The target is Immunity protein 10 from Glycomyces.

Target sequence: MEFTVAQAGGYIEGRVAGLGMREAGDEGHFFIFQGDLEEIDESERAMGWDTYHVNIDDEETNYGGIVRCVMDRESLRIEFSPEAADALDTSELSLALELTDAELSEAARYLRMILLSGRASEHPELLISGIE

Starting minibinder sequence: SNLSLYELEKLSDTKAVQEGVEALVEKLAKELEENGKAGAIEELQKQEEEFIAAAKKKIEEEGLNLSQIKAAFGKVGKELMIEVEEILAQ

In silico complex, binder last:
Amino acid sequence: MEFTVAQAGGYIEGRVAGLGMREAGDEGHFFIFQGDLEEIDESERAMGWDTYHVNIDDEETNYGGIVRCVMDRESLRIEFSPEAADALDTSELSLALELTDAELSEAARYLRMILLSGRASEHPELLISGIE
Amino acid sequence: SNLSLYELEKLSDTKAVQEGVEALVEKLAKELEENGKAGAIEELQKQEEEFIAAAKKKIEEEGLNLSQIKAAFGKVGKELMIEVEEILAQ
């Protein structure tokens, strides 16, 4: 799936870190990544809370399942595992980035924080280049 | 219309809670079925619906975020697991 992102912002509220990204316009698509910054108990692990959450347009969601994430100043490309691809109804995201320098830096920082949170077995290959 | 990043966060908080509870209940229902306790699944699914509805109400009416919901409802998840463990031990 291919989209053009015109706005991005990260947030931390208590134990949760999140990153929102969106297309311009009233019908713009949006993407949300959320990670838990604290160690959690076994019931919370059964809920998937020991890994990040991916949300596409508030329709397709999944805990974990990113195998590769590649970002530079112009693009963000994400590849999903087969199981995540079934849940998200796509094997990948290809996002063209039309973001300010501040938004790029913030998105990169939050992606590292979120995607490398929780269980190491769910951590993707993460490659970010050209962004401080 | 054009949603703010804050409004997008609220949508995602609801989905994250719902998906998490559904995953827990799916696991517990599978354990019940595999151990000849399938008769308990309907009640477990009713508790799932109540959990999700209560969490959504807190998000929508009280403005709680995902972190606050996890703190408030973590005990409910533990209680569901304990109830199923007791049934499996019978």
């Amino acid at each position: 799936m291919e989209f053009t992102v015109a706005q991005a912002g990260g947030y931390i509220e208590g134990r949760v870190a999140g990153l929102g990204m969106r297309e311009a316009g009233d019908e713009g698509h949006f993407f949300i990544f959320q990670g838990d910054l604290e160690e959690i108990d076994e019931s919370e692990r059964a809920m998937g809370w020991d890994t990040y959450h991916v949300n596409i347009d508030d329709e397709e969601t999944n805990y974990g399942g990113i195998v590769r994430c590649v970002m530079d100043r112009e693009s963000l490309r994400i590849e999903f595992s087969p199981e995540a691809a079934d849940a998200l109804d796509t094997s990948e995201l290809s996002l063209a980035l039309e973001l300010t320098d501040a938004e790029l830096s913030e998105a990169a920082r939050y992606l590292r924080m979120i995607l490398l949170s929780g269980r190491a077995s769910e951590h993707p290959e993460l490659l970010i280049s050209g962004i401080e | 219309s054009n949603l703010s990043l804050y409004e997008l966060e609220k949508l995602s908080d609801t989905k994250a809670v719902q998906e998490g509870v559904e995953a827990l209940v799916e696991k517990l229902a599978k354990e019940l079925e595999e151990n000849g306790k399938a008769g308990a699944i309907e009640e477990l699914q009713k508790q799932e619906e109540e959990f999700i509805a209560a969490a959504k109400k807190k998000i929508e009416e009280e403005g709680l975020n995902l972190s606050q919901i996890k703190a408030a409802f973590g005990k409910v998840g533990k209680e569901l697991m304990i109830e199923v463990e007791e049934i499996l031990a019978q």

Every structure and every effect on binding described here came from computation, and none was measured.

## Trial 1: D13P

The starting design served as the first template. D13P replaced an aspartate in the binder's first helix that hydrogen-bonded to target Gln34. The variant ranked lower, and its position on the target could not be modelled reliably. Proline lacks a backbone NH and probably disrupted the helix.

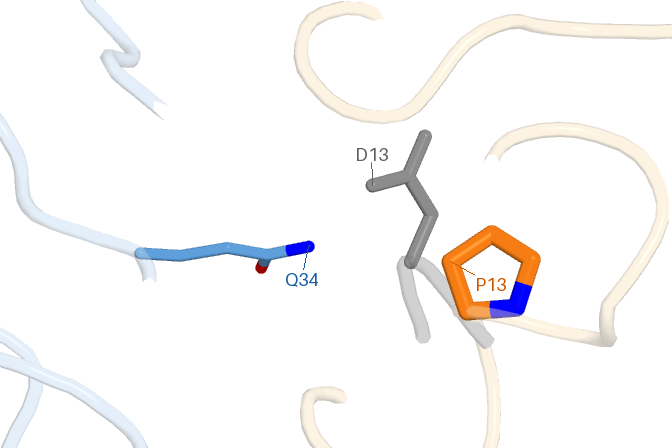
D13P beside target Gln34, with the old side chain in gray, the new one in orange and target residues in blue. Only one of the repeated predictions is pictured each time, with dashes for its possible hydrogen bonds; the text counts only contacts that most of the models share.

## Trial 2: L5E

Binder Leu5, early in the first helix, lay against target Gln7, Gly20 and Arg22. L5E was predicted to weaken binding. The glutamate touched target Tyr11 instead, and binder Asn2 and Leu3 lost their hydrogen bonds to target Arg22. This patch of strand seemed to prefer a nonpolar partner, despite the nearby positive charge.

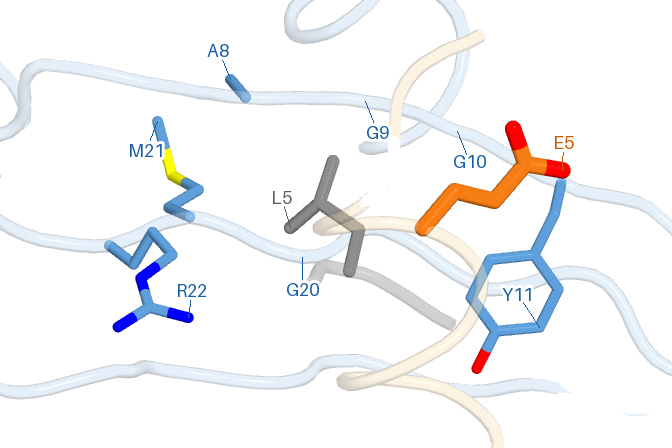
L5E with target residues including Tyr11, Gly20 and Arg22.

## Trial 3: L11N

L11N made a polar residue of a first-helix leucine that rested on target Asp58. It ranked lower. Asparagine added a hydrogen bond to Asp58, but the links from binder Asn2 to target Arg22 and from binder Leu8 to target Ile32 disappeared. Asparagine's poor fit to helices may have outweighed the new bond.

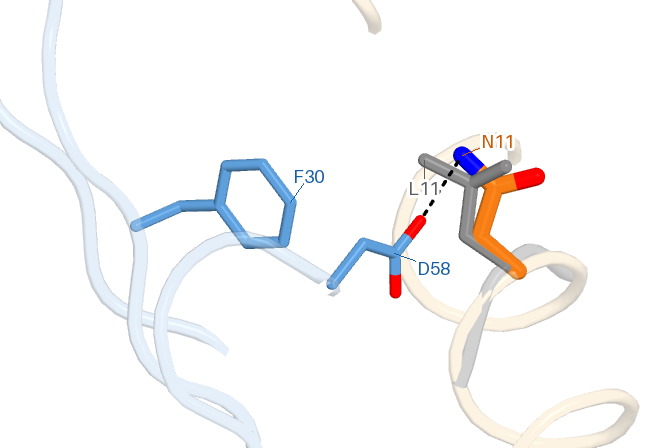
L11N near target Phe30 and Asp58.

## Trial 4: L8A and L11T

L8A shortened a binder leucine that touched target Arg22, Phe30 and Ile32, while L11T replaced the one beside target Asp58. The rank was essentially unchanged, and the template stayed. The alanine still reached Phe30 and Ile32, and the threonine met both Phe30 and Asp58. Leucine thus appeared dispensable at these positions, although one edit could have offset the other.

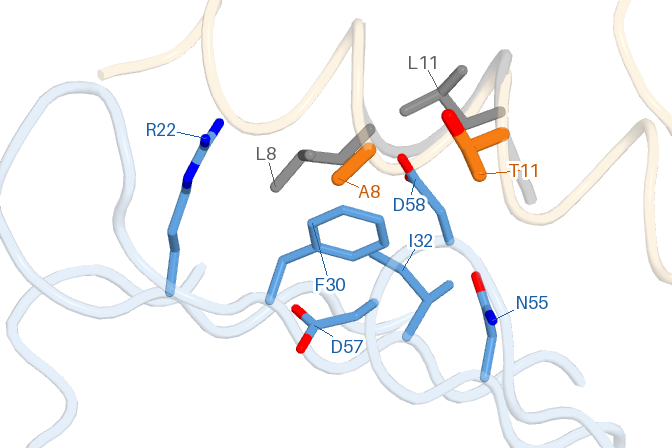
L8A and L11T with target residues including Arg22, Phe30, Ile32 and Asp58.

## Trial 5: S12T

Binder Ser12, in the first helix, sat against target Ile32 and Asn55 and hydrogen-bonded to Gln34 and Asn55. Adding a methyl group through S12T lowered the rank. Threonine touched the same residues but lost the hydrogen bond to Gln34. A branched side chain may have been too bulky this close to the target's sheet.

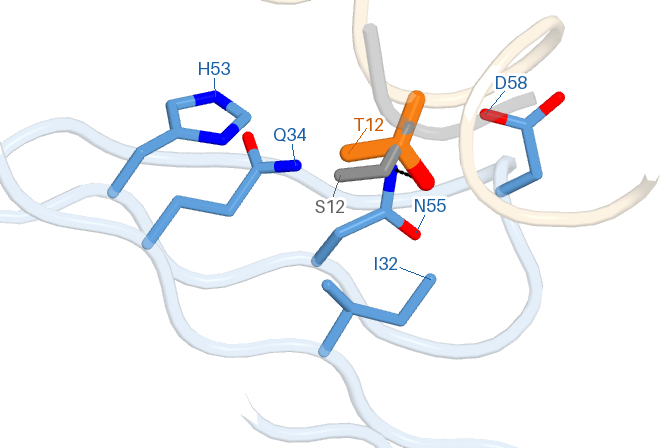
S12T among target residues including Ile32, Gln34 and Asn55.

## Trial 6: S12R and E19F

S12R put arginine at the same serine site. E19F removed a binder glutamate that hydrogen-bonded to target His53, Thr61 and the Asn62 backbone and also touched Tyr63. Together they were predicted to weaken binding greatly, and no trustworthy bound structure emerged. Crowding at position 12 and the loss of polar bonds at position 19 were both plausible causes, but the trial could not separate them.

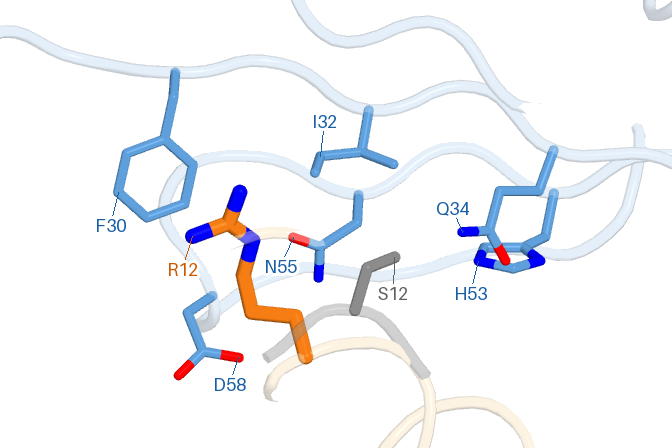
S12R with target residues including Ile32, Gln34 and Asn55.

## Trial 7: S12A and D13N

S12A removed the hydroxyl with which the binder's serine bonded to target Gln34 and Asn55. D13N neutralized the neighbouring aspartate, also a partner of Gln34. The pair ranked higher and became the template.

The alanine stayed against target Ile32 and Asn55, and the asparagine kept the bond to Gln34. A small, helix-favouring residue may have suited the tight site, and shedding a negative charge may have helped against this acidic target. Neither edit was tested alone.

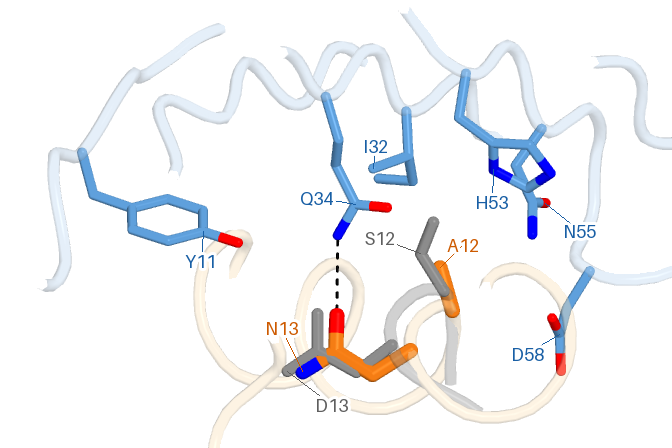
S12A and D13N with target residues including Ile32, Gln34 and Asn55.

## Trial 8: V17A

V17A trimmed a valine in the binder's first helix that had no consistent contact with the target. Predicted binding strengthened greatly, and the edit joined the template.

The alanine only grazed target Met47, Trp49 and Tyr63, too little to explain the gain. Elsewhere, binder Glu9 reached target Gly18, Lys27 bonded to the backbone of target Ala46, and the binder's Leu66 backbone bonded to target Glu13. Some contacts lapsed, including the bond from binder Asn13 to target Gln34. The smaller residue may have stabilized the helix or let the binder settle differently.

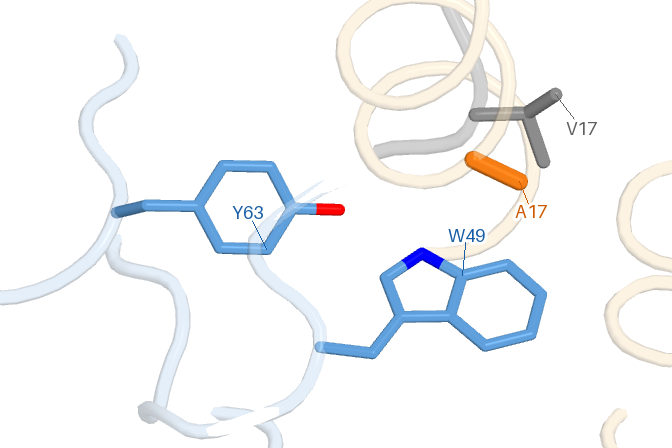
V17A near target Trp49 and Tyr63.

## Trial 9: Y6L

In the template, binder Tyr6 lay against target Tyr11 and Glu13, hydrogen-bonding to Glu13 and, through its backbone, to Tyr11. With Y6L the design ranked lower. Leucine preserved the interactions with Tyr11 but lost Glu13 entirely, suggesting that tyrosine's reach and hydroxyl group were useful here.

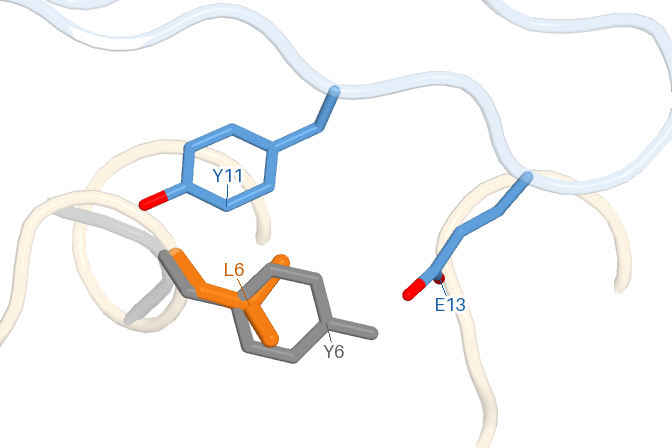
Y6L beside target Tyr11 and Glu13.

## Trial 10: N2D

Asn2, in the binder's opening loop, now touched and hydrogen-bonded to target Asp26. N2D made no appreciable difference to predicted binding and was not kept. The aspartate made only faint contact with the like-charged Asp26, while binder Ser1 formed a backbone-to-backbone bond with it. A flexible terminus could probably trade one contact for another.

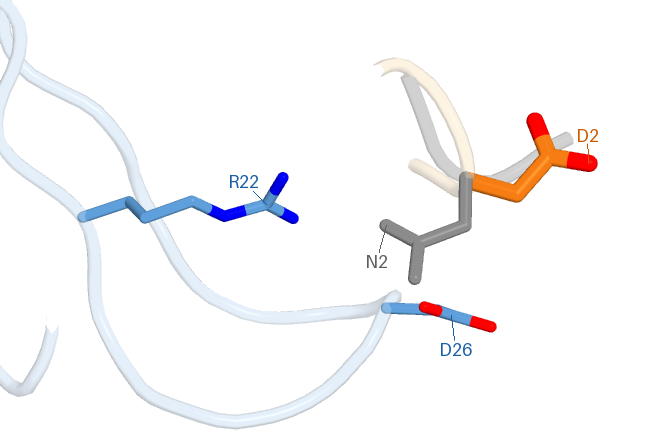
N2D near target Arg22 and Asp26.

## Trial 11: L24A

L24A cut back a leucine in the binder's first helix that leaned on target Met47. The variant ranked about level with the template, which was retained. Alanine still touched Met47 and also met target Ala46, so a large side chain seemed unnecessary against this short target helix.

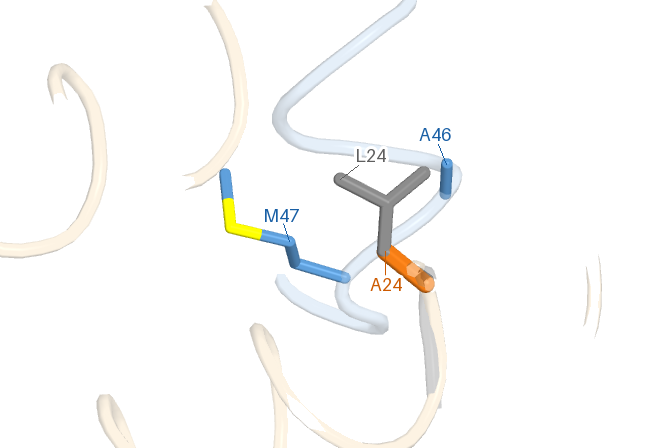
L24A beside target Ala46 and Met47.

## Trial 12: L3E

Binder Leu3, in the opening loop, engaged the target through a hydrogen bond from its backbone to Arg22. L3E was predicted to weaken binding. The glutamate held no lasting contact, so even the backbone bond was gone. The side chain may have influenced how the loop lay, or its charge may have been unwelcome near an acidic target.

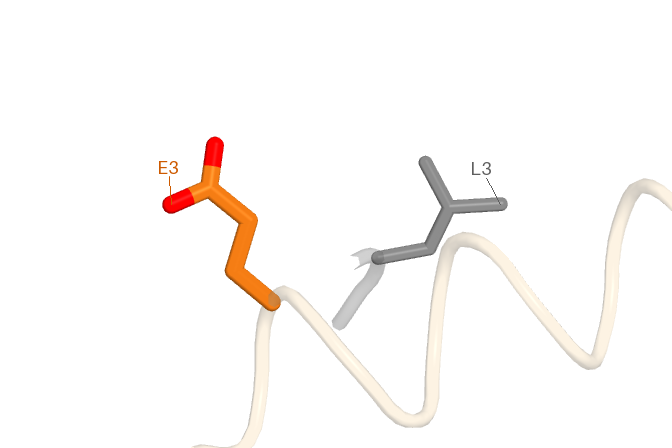
L3E, with the old binder laid onto the new pose and no target residue close enough to draw.

## Trial 13: E9I

Binder Glu9, in the first helix, lay over target Tyr11, Gly18 and Ile32, with hydrogen bonds to Gln34 and to the backbone of Leu19 and Gly20. E9I raised the rank and was carried into the template.

Isoleucine gave up those bonds and covered target Tyr11, Gly18, Leu19, Gly20 and Ile32. Glycines leave the face of a sheet open, and a nonpolar side chain probably filled this shallow hollow without the cost of stripping water from a carboxylate.

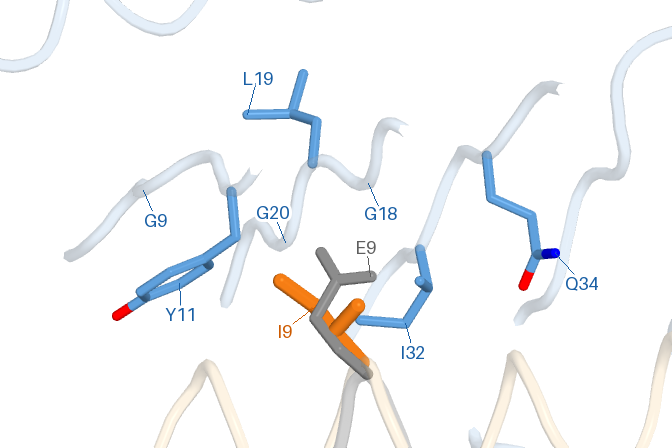
E9I over target residues including Tyr11, Gly18, Leu19, Gly20 and Ile32.

## Trial 14: L5D

By this stage binder Leu5 spanned target Gln7, Ala8, Gly9, Gly20 and Arg22. L5D ranked below the template. Aspartate formed a hydrogen bond to Gln7 and a salt bridge with Arg22, but left Ala8, Gly9 and Gly20. As with glutamate earlier, nonpolar cover of these small residues appeared to be worth more than a charge.

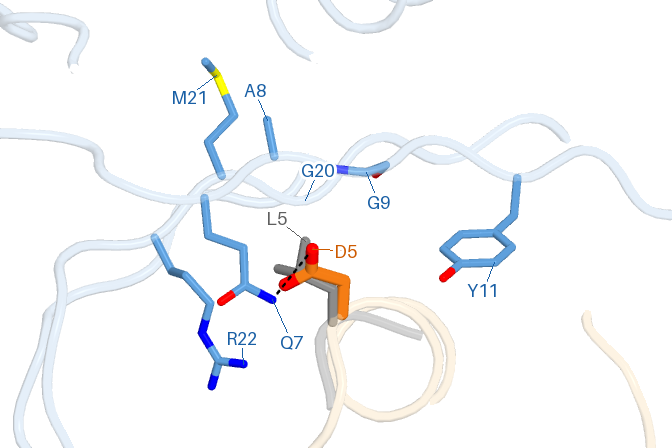
L5D with target residues including Gln7, Gly9, Gly20 and Arg22.

## Trial 15: N65R and G77Y

N65R changed a binder loop residue that touched target Glu13, and G77Y enlarged a third-helix glycine that just brushed target Met47. The combination was predicted to weaken binding. Arginine made a salt bridge with Glu13, and tyrosine lay against target Ser43 and Met47. However, binder Lys70 lost touch with target Val16, and binder Met81 with target Glu42. The ring may have nudged the third helix away, though either edit could have been responsible.

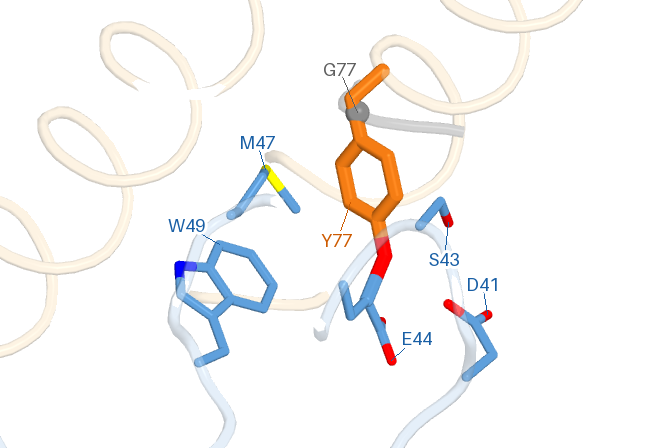
G77Y with target residues including Ser43, Met47 and Trp49.

## Trial 16: S67D

Ser67, near the start of the binder's third helix, touched target Glu13. S67D left the rank about where it was and was not adopted. Aspartate contacted target Glu13 and Gly14, and binder Asn13 regained a hydrogen bond to target Gln34. Exposure to water may have made the adjacent negative charges tolerable.

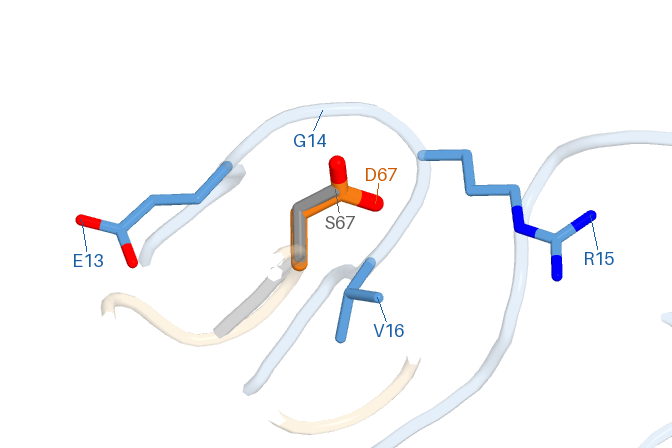
S67D beside target Glu13, Gly14, Arg15 and Val16.

## Trial 17: I9V and K70S

I9V shortened the binder isoleucine covering target Tyr11, Gly18, Leu19, Gly20 and Ile32. K70S replaced a third-helix lysine that touched target Val16 and Trp49 and formed a salt bridge with Asp36. Predicted binding held roughly steady, so the template remained. Valine kept Tyr11, Gly18 and Ile32, while serine kept only Trp49. Neither the extra carbon nor the salt bridge seemed essential, although the edits were only tested together.

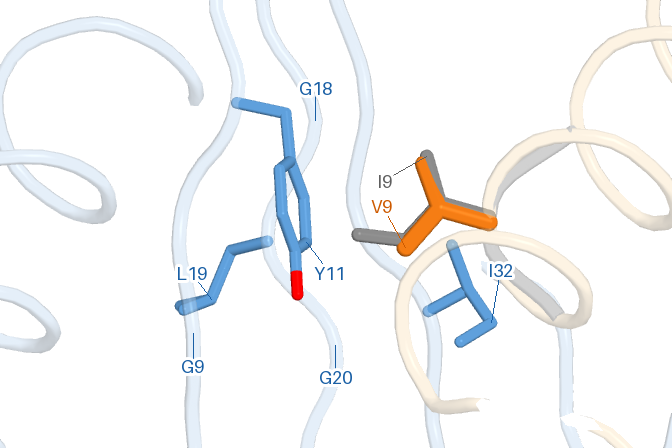
I9V over target residues including Tyr11, Gly18 and Ile32.

## The final design

The best design came from trial 13. It carried E9I, S12A, D13N and V17A, ranked far higher than the start, and had a confidently predicted interface.

Final sequence: SNLSLYELIKLANTKAAQEGVEALVEKLAKELEENGKAGAIEELQKQEEEFIAAAKKKIEEEGLNLSQIKAAFGKVGKELMIEVEEILAQ

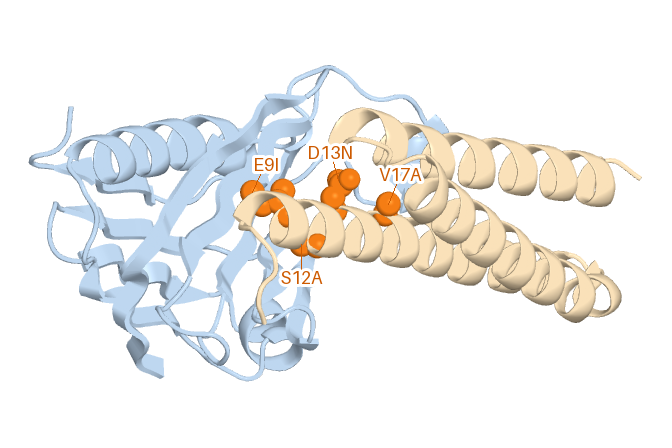
The final complex, with the target in pale blue, the binder in pale orange and the side chains that differ from the start as orange spheres.

## What the predictions favored

The binder's first helix, lying across the target's sheet, carried most of the modelled interface. The predictions favored nonpolar residues over the glycine-rich strands: leucine at binder position 5, and isoleucine or possibly valine at 9. Tyrosine at 6 was preferred to leucine beside target Tyr11 and Glu13. Small residues suited position 12, against target Ile32 and Asn55, where alanine succeeded alongside asparagine at 13. Alanine at 17 gave the largest predicted gain despite making little contact.

Binder Glu19 supplied hydrogen bonds to target His53 and Thr61 and looked prudent to keep, though it was never edited alone. The third helix added contacts around target Glu13, Asp36 and Trp49. Binder positions 2, 24 and 67 tolerated the edits tried, as did 8 and 70 within paired edits.

The predictions argued against acidic residues at binder positions 3 and 5, asparagine at 11, added bulk at 12, proline at 13, and arginine at 65 combined with tyrosine at 77. New hydrogen bonds and salt bridges did not reliably raise the rank, and a close, nonpolar fit to the sheet appeared to be the better guide.